The target is CCR4-NOT transcription complex subunit 9, part of a complex that shortens mRNA poly(A) tails. Its site is mostly helical, with hydrophobic side chains alongside several charged ones.

Target sequence: VATFILQKILLDDTGLAYICQTYERFSHVAMILGKMVLALSKDPSARLLKHVVRCYLRLSDNPRAKEALRQCLPDQLKDSTFLPVLKDDNTTKRWLSQLIKNLQEPGLADPRTIAMPQ

Starting minibinder, 85 residues: SEEEEEEIDEEDIEIIIRIAKMLLELIKDSKMSAEELERYMDIVYLFEEYVESRKDKLPKKVYKLLKEMLKEAIKILKKKLKKAQ

Structure prediction before any mutation:
């Protein structure tokens, strides 16, 4: 439920912008979400995982946060860890697939490094 | 049908406090339209409902701290909303 509050903040444009304005704020949120992913890997909850995935997906809407997530997204979201928990949750599966896809696309975080769009 | 999805314990207490602090600072530091202020008022009330629903699972000092932070957030939001009118 605390994640639900965090989700509400992130879904608001002002909230997302505030959290992503500095690395310090982003890193606090990323740490919270990472701890929740670790806990979920030990004691799964489809409902809580849904909130966590939505939070990550929302963060990926911000270009700087998206680039940071490429480096720090928990591996458990990228492998098969949560597939059994999500078997009947098509919405969260779709959000997770979109999140992974967003993070694999080249970003334009720095104009000098012009991403290699494929 | 948002029921009890929580089985997270002391780790959650620290996380809850961090979220409350972040929300309060966001409200203090951000310029908001009247519409945004109303939305954040709703978020703070939702958070108060959550804290109240967990009253028996939170240490008394933590419960009181959270209530004070959320009351302060509401006070600031009401003040800003009054000026935005």
């Amino acid at each position: 439920v605390a994640t639900f509050i965090l989700q509400k903040i992130l879904l608001d444009d002002t909230g997302l912008a505030y959290i992503c304005q500095t690395y310090e704020r982003f890193s606090h949120v990323a740490m919270i979400l990472g701890k929740m992913v670790l806990a979920l890997s030990k004691d799964p909850s489809a409902r809580l995982l849904k909130h966590v995935v939505r939070c990550y997906l929302r963060l990926s809407d911000n270009p700087r946060a998206k680039e940071a997530l490429r480096q720090c997204l928990p591996d458990q979201l990228k492998d098969s860890t949560f597939l059994p928990v999500l078997k009947d949750d098509n919405t969260t599966k779709r959000w997770l697939s979109q999140l992974i896809k967003n993070l694999q696309e080249p970003g334009l975080a720095d104009p000098r490094t012009i991403a290699m769009p494929q | 049908s948002e029921e009890e999805e929580e089985e997270i314990d002391e780790e959650d207490i620290e996380i809850i406090i961090r979220i409350a602090k972040m929300l309060l600072e966001l409200i203090k530091d951000s310029k908001m339209s009247a519409e945004e202020l109303e939305r954040y008022m709703d978020i703070v009330y939702l958070f108060e409902e959550y804290v109240e629903s967990r009253k028996d699972k939170l240490p008394k000092k933590v419960y009181k701290l959270l209530k004070e932070m959320l009351k302060e957030a509401i006070k600031i939001l009401k003040k800003k909303l009054k000026k935005a009118q």

The binder meets the site mainly through helices 2 and 3. All structures and binding outcomes here are computed predictions, not measurements. Each mutant is made from, and compared with, the running best, initially the starting design.

## Mutant 1

Does Leu26Val lose or gain predicted affinity? It loses a great deal. Leu26, in binder helix 2, rests against target Tyr18. Valine may be too short to fill that space, but the mutant cannot be placed reliably.

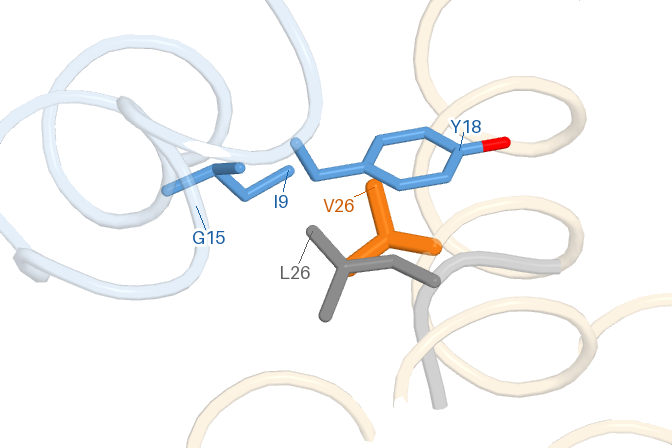
Leu26Val, with the old side chain gray, the new one orange, and target Ile9, Gly15 and Tyr18 blue. These views use one predicted model apiece and draw its polar contacts as dashes; a bond that most other predictions lack is treated as absent in the text.

## Mutant 2

Should Ile19Leu be avoided? Yes, predicted binding drops sharply. Binder Ile19, in helix 2, touches target Ala2 and Ile5, whereas leucine yields no dependable bound arrangement. Since the two are isomers, shape probably matters here.

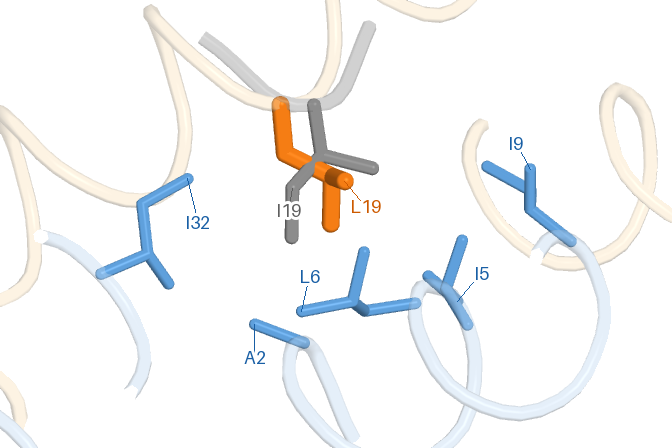
Ile19Leu among target Ala2, Ile5, Leu6, Ile9 and Ile32.

## Mutant 3

Does Arg39His hold onto the target as well as before? No, it is predicted to hold less well. In binder helix 3, a salt bridge to target Asp12 becomes a simple contact, presumably because histidine is shorter and mostly uncharged. Binder Asp29 also loses its hydrogen bond to target Tyr18.

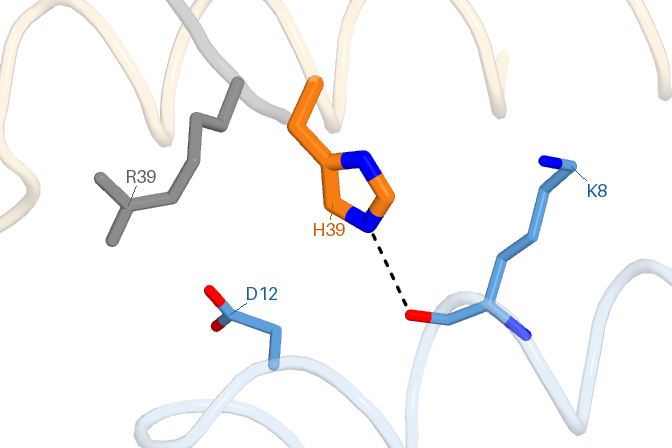
Arg39His beside target Lys8 and Asp12.

## Mutant 4

Is Glu25Asp/Leu46Glu a help, a hindrance or neither? A large help to predicted binding, and both mutations enter the running best. Binder position 25, in helix 2, only grazes target Tyr18 either way. In helix 3, Glu46 keeps leucine's contacts with target Phe4, Ile5 and Lys8 and adds a salt bridge to that lysine. This may explain the gain, though neither mutation is tested alone here.

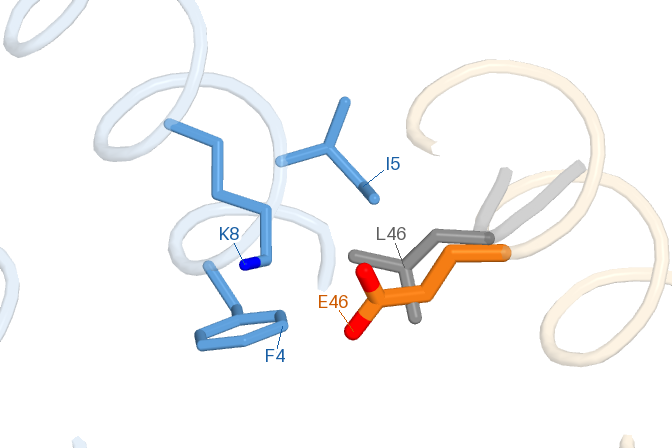
Leu46Glu facing target Phe4, Ile5 and Lys8.

## Mutant 5

Does Phe47Met raise or lower modelled affinity? It lowers it greatly. Phe47, in binder helix 3, touches target Ala2 and Ile5, while methionine keeps only Ile5. Some contacts form elsewhere, but binder Ile43 leaves target Lys8. The rigid ring may help seat this helix.

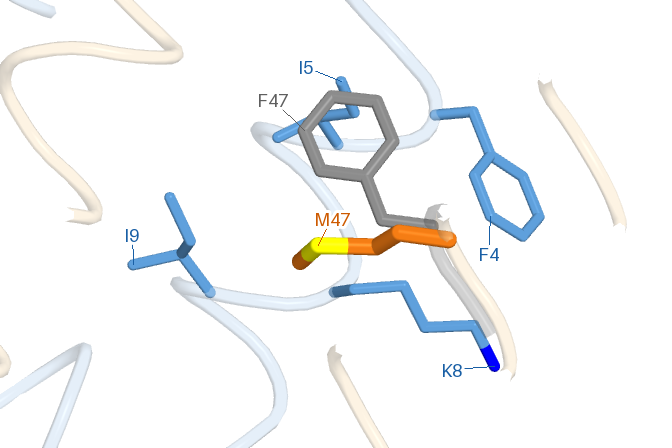
Phe47Met near target Phe4, Ile5, Lys8 and Ile9, with the old binder overlaid on the new pose.

## Mutant 6

Is Met22Val one to avoid? No, it boosts predicted binding and is carried forward. Met22, in binder helix 2, reaches target Leu6, Ile19 and Val29, of which valine keeps only Ile19. However, binder Arg18 gains a hydrogen bond to target His28 and contact with Met31, and binder Leu26 reaches target Gly15. A smaller side chain may let its neighbours settle better.

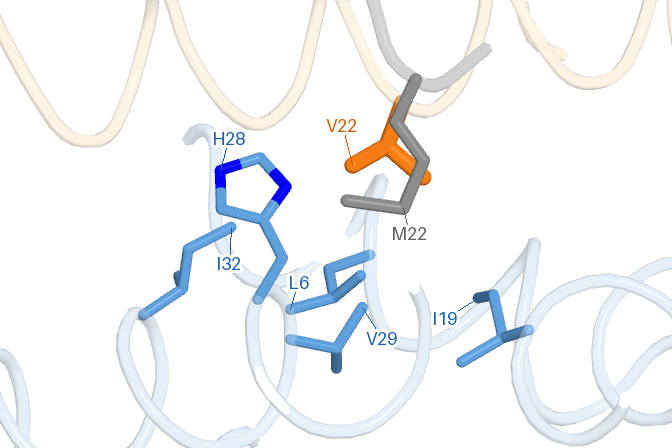
Met22Val among target Leu6, Ile19, His28, Val29 and Ile32.

## Mutant 7

Does Ile19Val grip the target as well as the running best? No, its predicted grip is weaker. Valine still touches target Ala2, Ile5 and Leu6, but binder Ile16 and Tyr50 lose target Ala2, and binder Glu46 loses packing against target Lys8. The missing methyl group may alter the wider fit.

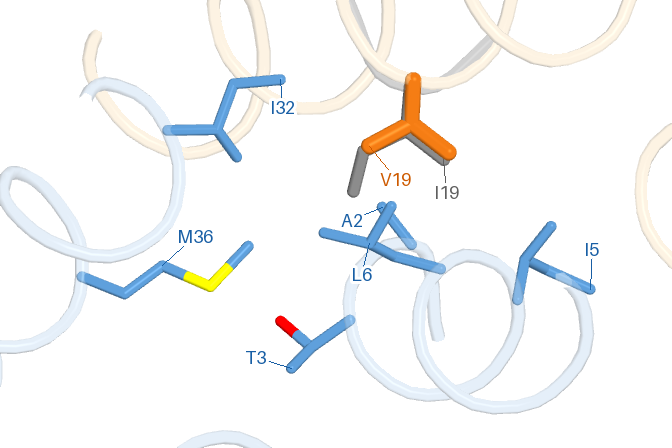
Ile19Val with nearby target residues, including Ala2, Ile5 and Leu6.

## Mutant 8

What is the verdict on Glu46Met? A major hindrance to predicted binding. Methionine retains contact with target Phe4, Ile5 and Lys8 but cannot form the salt bridge, and binder Tyr50 loses target Ala2. This supports charge as the source of glutamate's advantage.

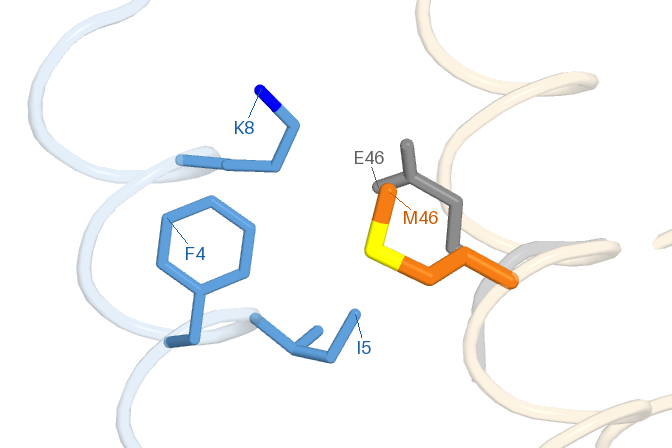
Glu46Met facing target Phe4, Ile5 and Lys8.

## Mutant 9

Does Arg39Met gain or lose affinity? It is predicted to lose heavily. Methionine touches target Asp12 without pairing with its charge, suggesting again that the salt bridge matters. Among other losses, binder Tyr40 gives up its hydrogen bond to the backbone of target Gly15.

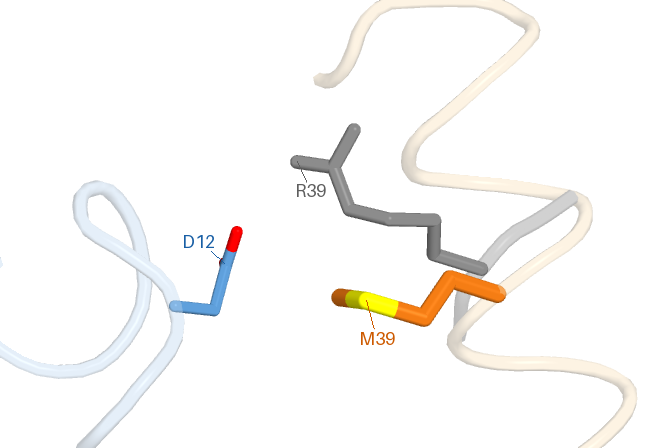
Arg39Met beside target Asp12.

## Mutant 10

Should Val22His be avoided? Yes, computed binding falls steeply. Histidine keeps the contact with target Ile19 and adds His28, while binder Arg18 loses target Met31. A bulky polar ring probably suits this largely hydrophobic spot poorly.

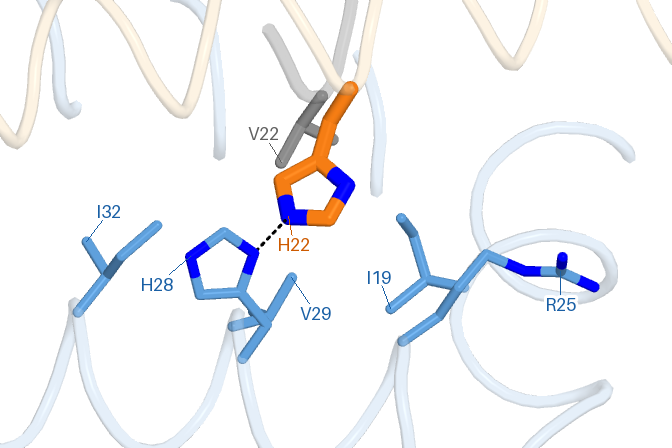
Val22His among target Ile19, Arg25, His28, Val29 and Ile32.

## Mutant 11

Does Tyr50Phe hold on as well as before? No, its expected hold is weaker. Tyr50, in binder helix 3, touches target Val1 and Ala2, but phenylalanine reaches only Val1. The hydroxyl may help position the ring against this loop.

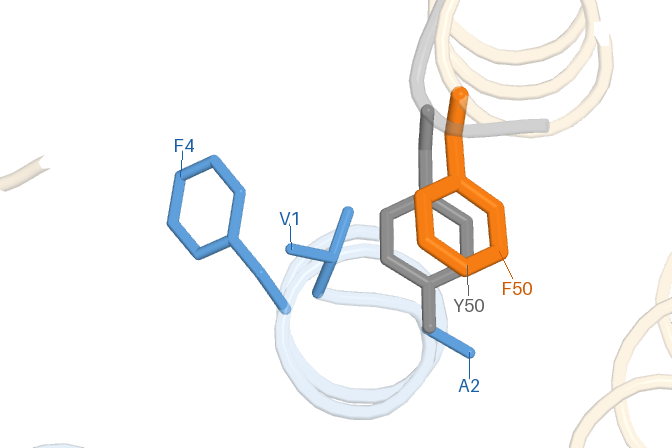
Tyr50Phe near target Val1, Ala2 and Phe4.

## Mutant 12

Does Leu26Val/Glu46Leu help, hinder or do neither? It greatly hinders predicted binding. Binder Val26 keeps target Tyr18 but loses Gly15. Binder Leu46 lies against target Phe4, Ile5 and Lys8 without the salt bridge. Both losses plausibly contribute, but their shares cannot be separated.

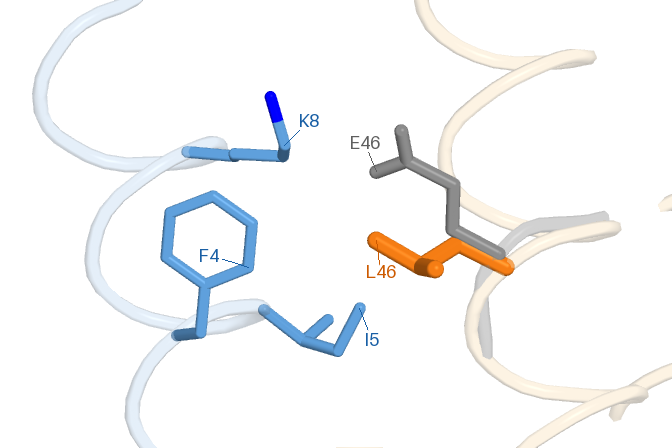
Glu46Leu facing target Phe4, Ile5 and Lys8.

## Mutant 13

Does Glu2Asp/Glu7Leu lose or gain predicted affinity? Neither, so the running best stands. Binder positions 2, in helix 1, and 7, in a loop, make no lasting target contact before or after. Binder Glu46 loses packing against target Lys8 without evident cost.

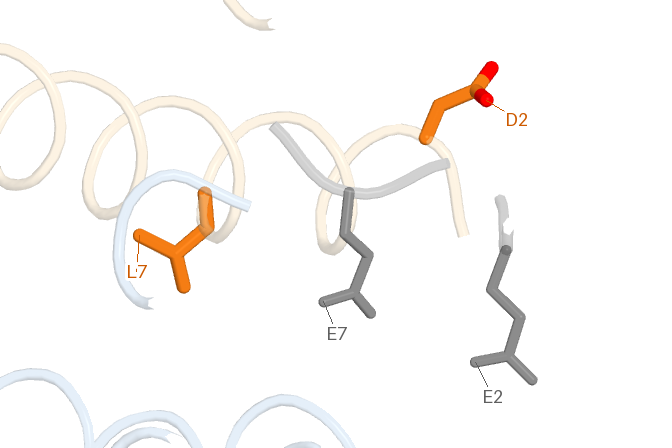
Glu2Asp/Glu7Leu, with the old binder overlaid on the new pose and no target residue near enough to draw.

## Mutant 14

Is Glu11Trp one to avoid? Yes, modelled binding drops. Glu11, in binder helix 2, just brushes target Ala39, and tryptophan makes fuller contact. Yet packing is lost between binder Ile16 and target Ala2, and between binder Glu46 and target Lys8. The added bulk may disturb the fit.

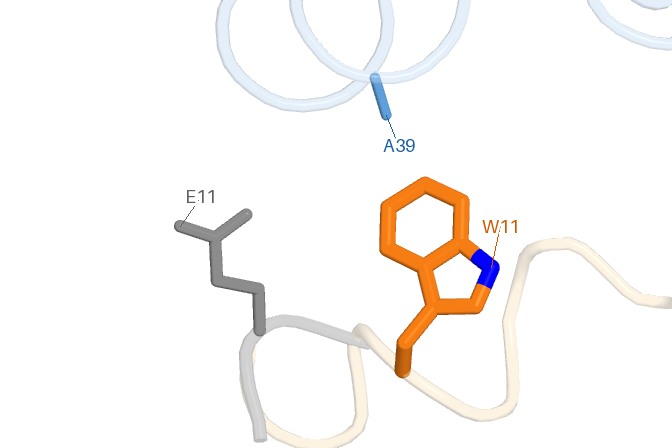
Glu11Trp beside target Ala39, with the old binder overlaid on the new pose.

## Mutant 15

Does Glu4Phe/Glu46Asp still hold the target as well? Yes, about as well in the prediction, though it is not carried forward. Binder position 4, in helix 1, has no consistent target contact either way. Binder Asp46 gives up glutamate's packing but keeps the salt bridge to target Lys8, suggesting that charge matters most here.

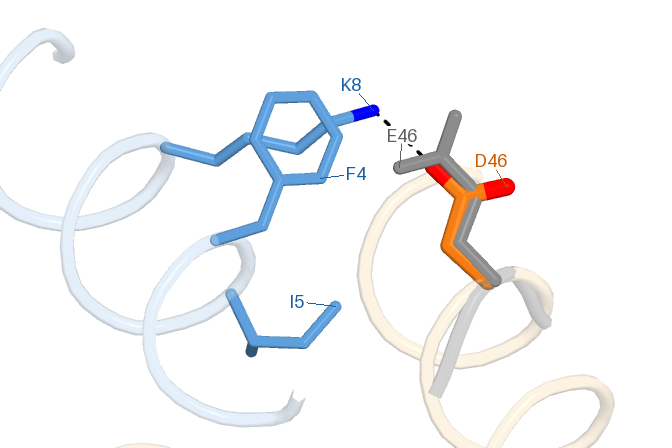
Glu46Asp facing target Phe4, Ile5 and Lys8.

## Mutant 16

What is the verdict on Glu14Gln/Ile19Val? A large hindrance to computed binding. Gln14, in binder helix 2, forfeits a salt bridge to target Lys35. Binder Val19 keeps target Ala2, Ile5 and Leu6, while binder Tyr50 loses that alanine. Ile19Val alone costs less, so the broken bridge probably adds to the loss.

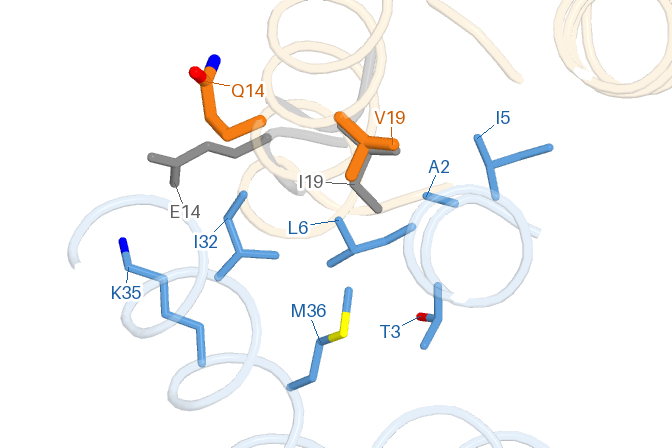
Glu14Gln/Ile19Val with target residues including Ala2, Ile5, Leu6 and Lys35.

## Mutant 17

Does Phe47Leu raise or lower predicted affinity? It lowers it sharply. Phenylalanine touches target Ile5 in the running best, and leucine adds Phe4 and Lys8. However, the binder shifts, and its Arg18 loses target His28, Met31 and Ile32. Again, the ring may set the binder's orientation.

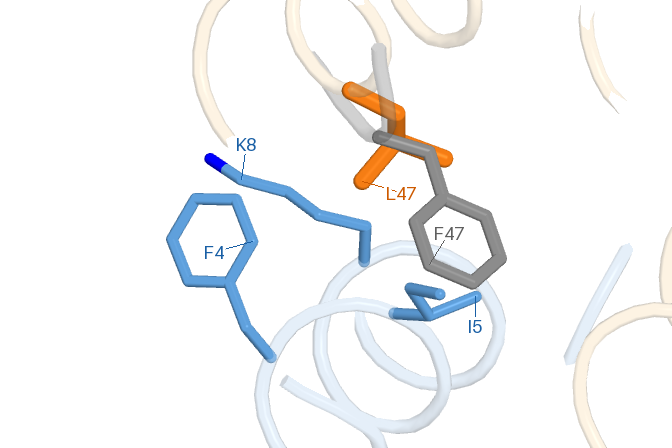
Phe47Leu near target Phe4, Ile5 and Lys8, with the old binder overlaid on the new pose.

## Mutant 18

Should Ile19Lys be avoided? Yes, predicted binding is far weaker. Lysine abandons target Ala2, Ile5 and Leu6 and merely skims Thr3 and Ile32, while binder Ile16, Arg18 and Val22 also lose contacts. This hydrophobic patch probably accommodates a charge poorly.

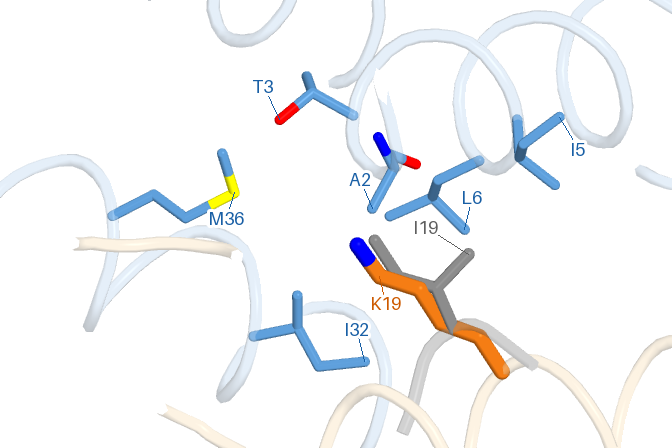
Ile19Lys among target Ala2, Thr3, Ile5, Leu6, Ile32 and Met36.

## Mutant 19

Does Arg18Gly hold on as well as before? Yes, it is predicted to hold even better, and it is kept. Arg18, in binder helix 2, hydrogen-bonds to target His28 and lies against His28, Met31 and Ile32, whereas glycine only grazes His28 and Ile32. Binder Asp12, Ile15 and Ile16 now reach target Val1, with Ile16 leaving target Ala2. The helix may settle more favorably, though the local contacts do not explain the gain.

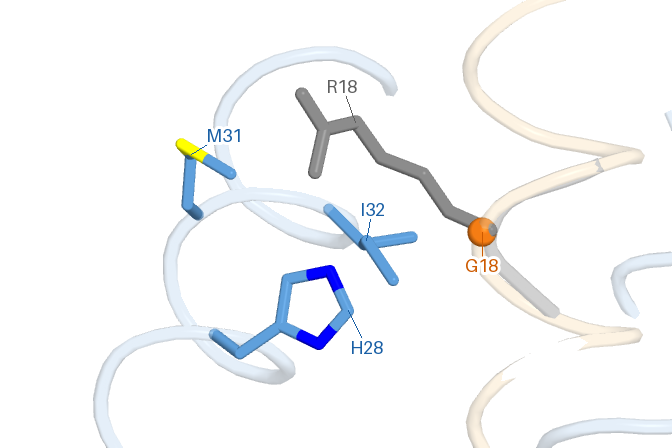
Arg18Gly beside target His28, Met31 and Ile32.

## What the target wants

The overall best carries Arg18Gly/Met22Val/Glu25Asp/Leu46Glu. It has a confidently modelled interface and is predicted to bind far better than the start.

Final sequence: SEEEEEEIDEEDIEIIIGIAKVLLDLIKDSKMSAEELERYMDIVYEFEEYVESRKDKLPKKVYKLLKEMLKEAIKILKKKLKKAQ

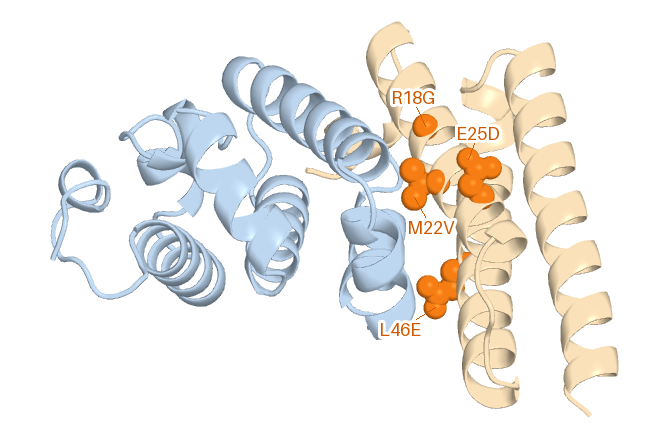
The final complex, with the target pale blue, the binder pale orange and side chains that differ from the start as orange spheres.

The predictions favor a closely fitted hydrophobic centre on the binder: isoleucine at 19 and phenylalanine at 47 against target Ala2 and Ile5, compact valine at 22 against target Ile19, and leucine at 26 against target Gly15 and Tyr18. They prefer glycine to arginine at 18, and tyrosine at 50, which in the final design hydrogen-bonds to the backbone of target Val1 and Ala2.

Around that centre, they favor complementary charges: an acidic side chain at binder position 46 for target Lys8, arginine at 39 for target Asp12, and probably glutamate at 14 for target Lys35. They disfavor removing those charges, reshaping or charging binder position 19, shortening 26, replacing the ring at 47 with leucine or methionine, and placing bulky rings at 11 or 22.